The target is the catalytic subunit of bacterial molybdopterin synthase, with this sequence: MKLSLDKLIEKIKMHPEIGMIACHLGIVRGYSKSGEPIKYLKVKYNRRALIEIVNDLKRKPGIKEILVEIAEGERQIGEWIMVVLVAGDTREHTFLVLQQLVDLIKKKVTEKEEY

The starting design is a 77-residue minibinder: MSFKDAAKIGKNLFEIILEELIEMVKKYEKIEEKKFSFKIGNFKISFVAKGDDDSTTSLTMGVEDLEKQEELKKKNQ

This is the structural model for those sequences.
């Protein structure tokens, strides 16, 4: 997913009920949770679980659009593995759902192996 | 590419800042939260970078229409 500021602003202008678009990028870093160096991650995800979670969260107050892209396979340091976009009416509604969505994806959708 | 060059391009400032933040993410072993924001007219653009628990760093970006949000809050009360 390629992010363009002019396209994001245009989307807000074209949609009367969208006041904010928030994006989260999960990016591979060069060390593990425990601080050990890593070279890359291998990523898998459950597509059915993702669809169900997205459909549920689309119903939350003020949410107008959710887009999710997850990269599978070998991901090098500095590459994204997850891109999440949430468009909502207000900052509060939008960030709440973004946080909930990212947490659910990490717990129920993705599996990551460190190498 | 410098921030000076990005300011001259206008539309591409967002992408250049995003690339710089990604490069910073690659270099840090323990990332404390880093925040950056700026405005283009009525729009506020914000970035937050921090380490996550799962061998990733999160970069969160927001694009807000400040006046429209206030209008929508009033309508939805």
């Amino acid at each position: 997913m390629k992010l363009s500021l002019d396209k994001l602003i245009e989307k807000i202008k074209m949609h009367p009920e969208i006041g904010m678009i928030a994006c989260h990028l999960g990016i591979v870093r060069g060390y593990s949770k425990s601080g050990e160096p890593i070279k890359y991650l291998k990523v898998k995800y459950n597509r059915r679980a993702l669809i169900e979670i997205v459909n549920d969260l689309k119903r939350k107050p003020g949410i107008k659009e959710i887009l999710v892209e997850i990269a599978e396979g070998e991901r090098q340091i500095g590459e994204w593995i997850m891109v999440v976009l949430v468009a909502g009416d207000t900052r509060e509604h939008t960030f709440l759902v973004l946080q909930q969505l990212v947490d659910l994806i990490k717990k129920k959708v993705t599996e990551k192996e460190e190498y | 590419m410098s921030f000076k060059d990005a300011a001259k391009i206008g539309k591409n400032l967002f992408e250049i800042i995003l690339e710089e933040l990604i490069e910073m993410v690659k270099k840090y072993e323990k990332i404390e939260e880093k925040k950056f924001s700026f405005k283009i007219g009525n729009f506020k653009i914000s970035f937050v970078a921090k380490g996550d628990d799962d061998s990733t760093t999160s970069l969160t970006m927001g694009v807000e229409d400040l006046e429209k949000q206030e209008e929508l809050k009033k309508k939805n009360q």

The binder's third strand pairs with a target strand, with binder T57, L59, M61 and V63 making backbone hydrogen bonds to target I27, L25, C23 and I21. The acidic loop before it meets target R29, K106 and K112, while the binder's second helix lies against target D89, T90 and R91. All structures here are modeled, so read every effect on binding as a prediction rather than a measurement.

Binder M61 holds target C23 through its backbone. What does an aromatic ring do here, in M61F?

Result: The ranking is about the same, and the starting design remains the running best. Phenylalanine keeps the backbone bond and rests against target L3, L8 and C23, without evident benefit.

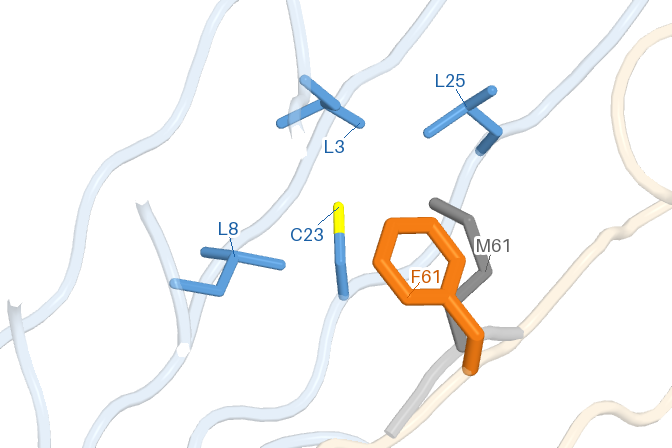
M61F is shown near target L3, L8, C23 and L25, with the old side chain gray, the new one orange and target residues blue. Dashes in these pictures mark polar contacts in a single prediction; only those that persist from model to model count as bonds in the text.

In the second helix, binder Q69 contacts target G19, T90 and R91 and hydrogen bonds to the R91 backbone. How does Q69S fare?

Result: It ranks higher and becomes the running best. Serine only grazes those residues, while binder L18 gains contact with target L25. The long glutamine may have crowded this spot at a cost its hydrogen bond did not repay.

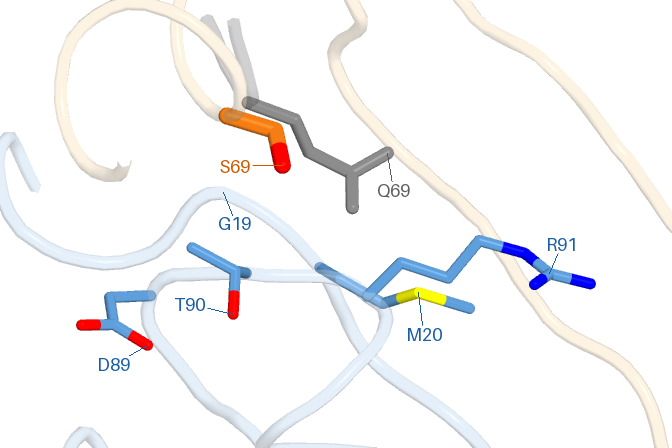
Q69S is shown with target G19, D89, T90 and R91.

Binder D53, in the acidic loop, leans on target K33. What happens when D53N removes its charge?

Result: The two designs rank about level, so aspartate stays. Asparagine scarcely reaches target K33, which suggests that this contact contributes little.

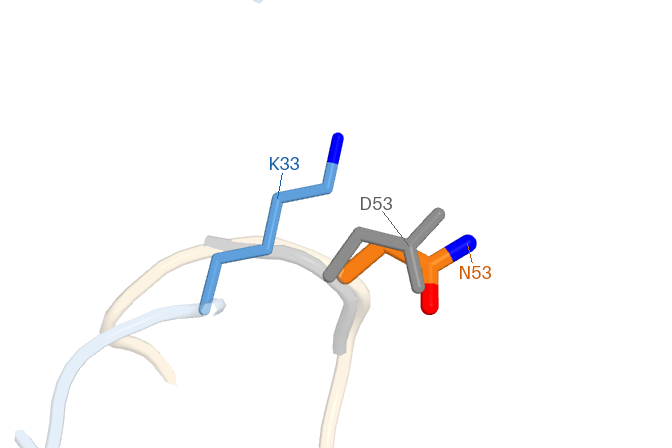
D53N is shown beside target K33.

In another loop, binder K30 brushes target Y31. Does the hydrophobic substitution K30V change anything?

Result: The ranking hardly moves, and lysine is retained. Valine also just skims target Y31, so probably neither side chain engages it enough to matter.

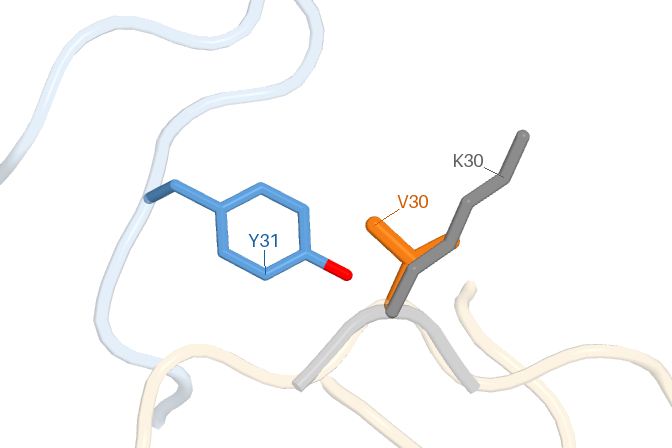
K30V is shown beside target Y31.

Binder loop residue E29 lightly touches target Y31, while V63, on the pairing strand, sits against target L5, L8 and I12. What comes of E29M+V63T?

Result: The pair ranks far worse and is dropped. Methionine gains a backbone hydrogen bond with target Y31 and contact with target I77. Threonine preserves the strand pairing but loses target L5 and L8. A hydroxyl in this hydrophobic patch is a plausible cause, although neither mutation is tested alone.

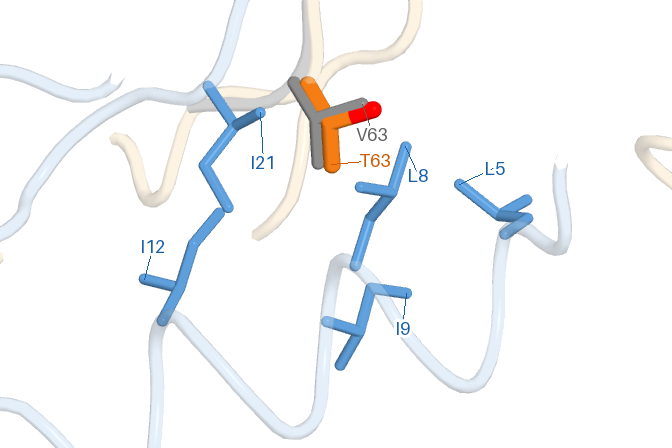
V63T is shown among target L5, L8, I12 and I21.

From the second strand, binder F43 covers target I9, I12 and K13, adjoining the patch under binder V63. What if the two exchange side chains, in F43V+V63F?

Result: This variant underperforms in silico, leaving the running best unchanged. The new phenylalanine reaches target L5, L8 and I21, but the new valine has no lasting target contact. Lost coverage of the target helix or excess bulk on the pairing strand could each be responsible.

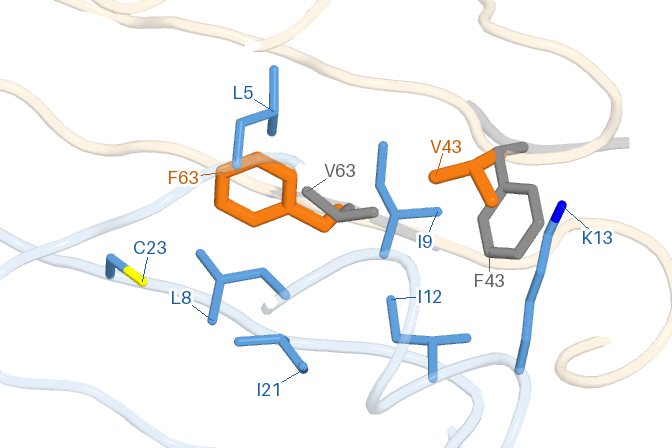
F43V+V63F is shown with target L5, L8, I9, I12, K13 and I21.

Near the end of the second helix, binder N76 hydrogen bonds to target D89. How does N76L compare?

Result: It ranks much the same and is set aside. Leucine cannot form that bond and only grazes target D89, T90 and H93, so the bond appears dispensable.

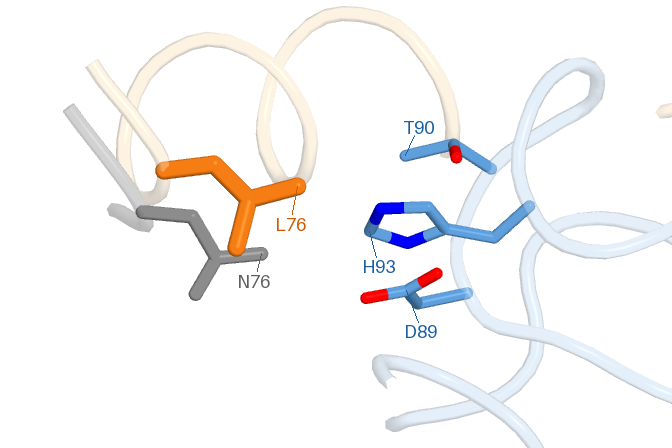
N76L is shown near target D89, T90 and H93.

Binder E64, on the third strand, lies against target M20 and R91. What is the effect of neutralizing it with E64Q?

Result: There is no clear change in rank, and glutamate stays. Glutamine keeps both contacts, implying that a negative charge is not essential here.

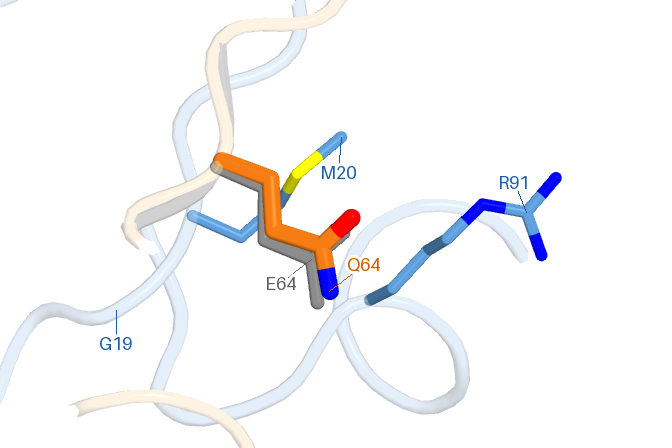
E64Q is shown with target G19, M20 and R91.

In the first helix, binder I22 is just within reach of target I27 and G78. Does switching to its isomer, I22L, matter?

Result: The design ranks lower, so isoleucine remains. Leucine makes fuller contact with target I27, and the contacts do not explain the decline.

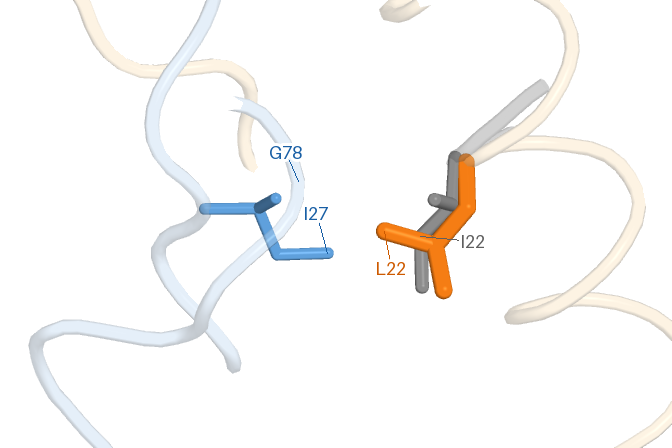
I22L is shown near target I27 and G78.

Binder L72, in the second helix, rests against target E17 and D89. What follows from L72E?

Result: It ranks worse and is discarded. Glutamate touches target T90 but brings its negative charge close to target D89, which also loses its hydrogen bond with binder N76. Repulsion in this acidic neighborhood is the likely reason.

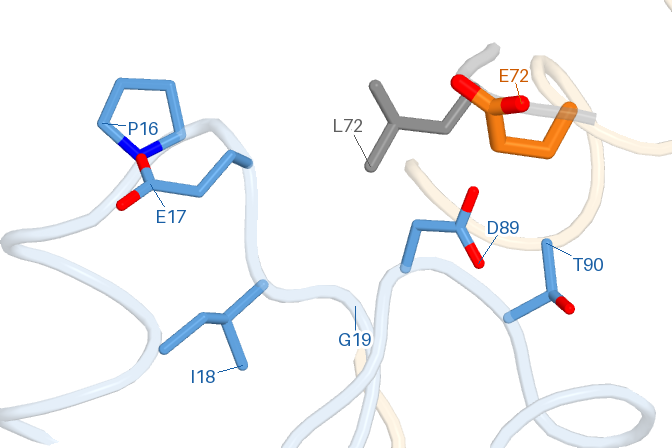
L72E is shown with target E17, D89 and T90.

At the end of the second strand, binder G51 makes only glancing contact with target R29. How does adding a side chain with G51D turn out?

Result: G51D outperforms the running best in silico and is carried forward with Q69S. Aspartate lies against target R29 and hydrogen bonds to target Y31. A carboxylate probably suits this site because it can accept a hydrogen bond beside a positive arginine.

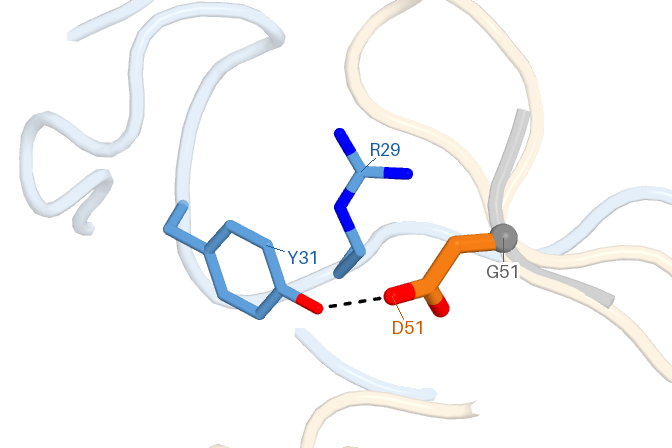
G51D is shown with target R29 and Y31.

Midway along the pairing strand, binder T60 hydrogen bonds to target H24. What does the much larger side chain of T60W do?

Result: The rank is essentially unchanged, and threonine is kept. Tryptophan spreads over target M20, A22, F95 and L98, and binder F3 gains contacts, but binder F14 and F43 lose some. These gains and losses may cancel.

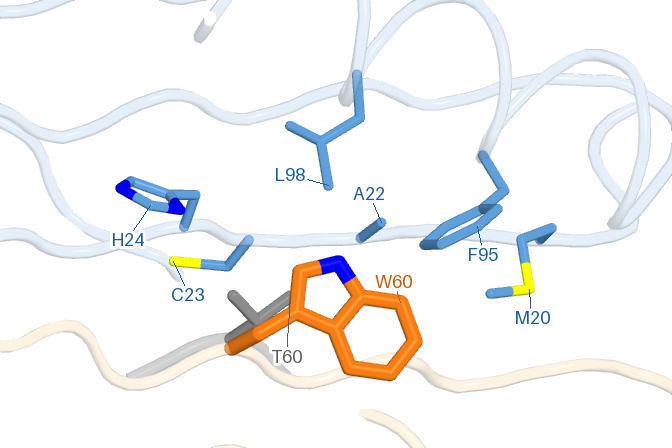
T60W is shown among target M20, A22, H24, F95 and L98.

In the current running best, binder E64 touches target M20 and forms a salt bridge with target R91. What if E64D shortens it?

Result: The variant ranks on a par with the running best and is not adopted. Aspartate retains target M20 but loses the salt bridge, again suggesting that this charge pair adds little.

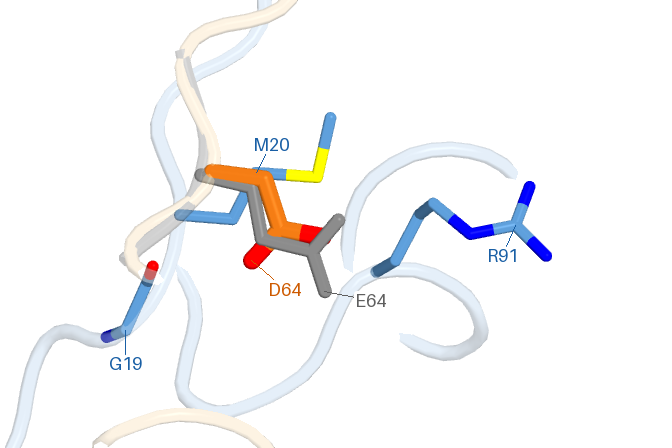
E64D is shown with target G19, M20 and R91.

Binder S69 sits at the fringe of target G19, D89, T90 and R91. How does an extra methyl group fare, in S69T?

Result: Neither design clearly outranks the other, so serine stays. Threonine settles against target G19 and T90. The site seems to accommodate either short side chain more readily than glutamine.

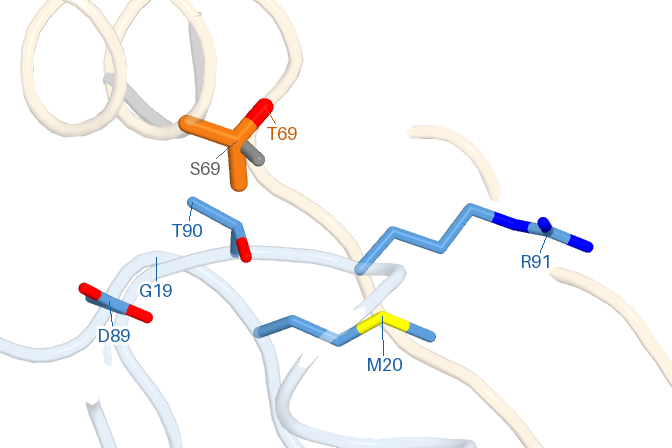
S69T is shown with target G19, D89, T90 and R91.

From the second helix, binder K68 hydrogen bonds to the backbone of target I12, H15 and I18. What does K68R change?

Result: The ranking holds steady, and lysine remains. Arginine bonds to the same residues and leans on target I12 and P16, so either positive donor appears to serve.

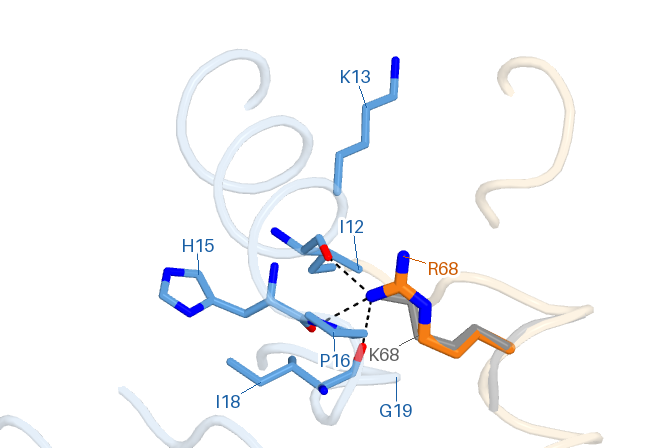
K68R is shown with target I12, H15, P16 and I18.

Binder A7, in the first helix, has no consistent target contact, while binder loop residue Y28 rests on target G30 and I77. Where does A7I+Y28G land?

Result: The pair ranks higher and becomes the running best. Isoleucine reaches target I9 and I21, while glycine gives up the tyrosine's contacts and only brushes target Y31. Binder F3 also gains target M14, I18 and G19. The first helix may sit better with a larger hydrophobic residue and a more flexible loop after it, but neither mutation can be credited alone.

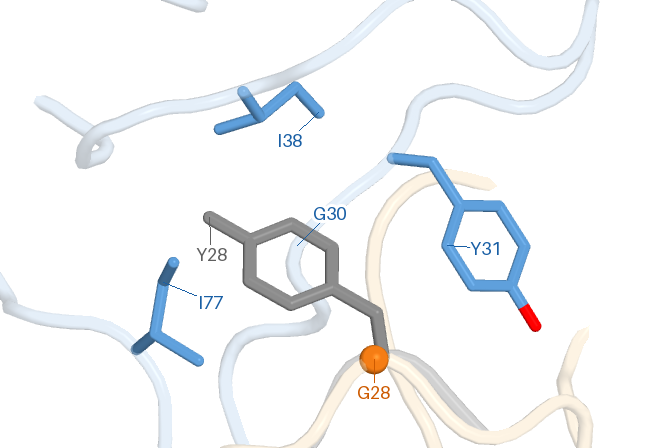
Y28G is shown near target G30, Y31, I38 and I77.

The overall best carries A7I+Y28G+G51D+Q69S and ranks far higher than the start, with a confidently predicted interface: MSFKDAIKIGKNLFEIILEELIEMVKKGEKIEEKKFSFKIGNFKISFVAKDDDDSTTSLTMGVEDLEKSEELKKKNQ

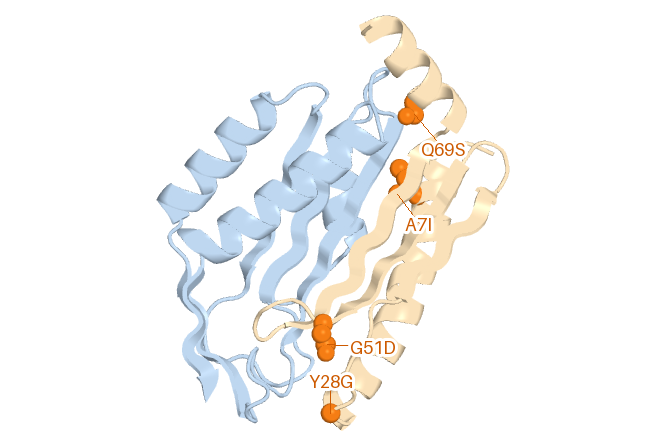
The final complex is shown with the target pale blue, the binder pale orange and the side chains that differ from the start as orange spheres.

For this target, the predictions favor a binder whose residues 55 to 65 pair through the backbone along target G19 to R29. Hydrophobic side chains at binder positions 3, 7, 14 and 18 cover the neighboring surface, with I7 favored in combination with G28. At one end of the pairing, binder D51 suits target R29 and Y31, and the acidic loop meets target lysines. At the other, the models prefer serine or threonine at binder position 69 and leucine at 72, and accept lysine or arginine at 68.

The predictions argue against a negative charge at binder position 72, beside target D89, and against leucine at binder position 22. Keeping binder V63 and F43 is prudent, although their replacements are tested only in pairs. Aromatic bulk at binder positions 60 or 61 adds contacts without a predicted gain in binding.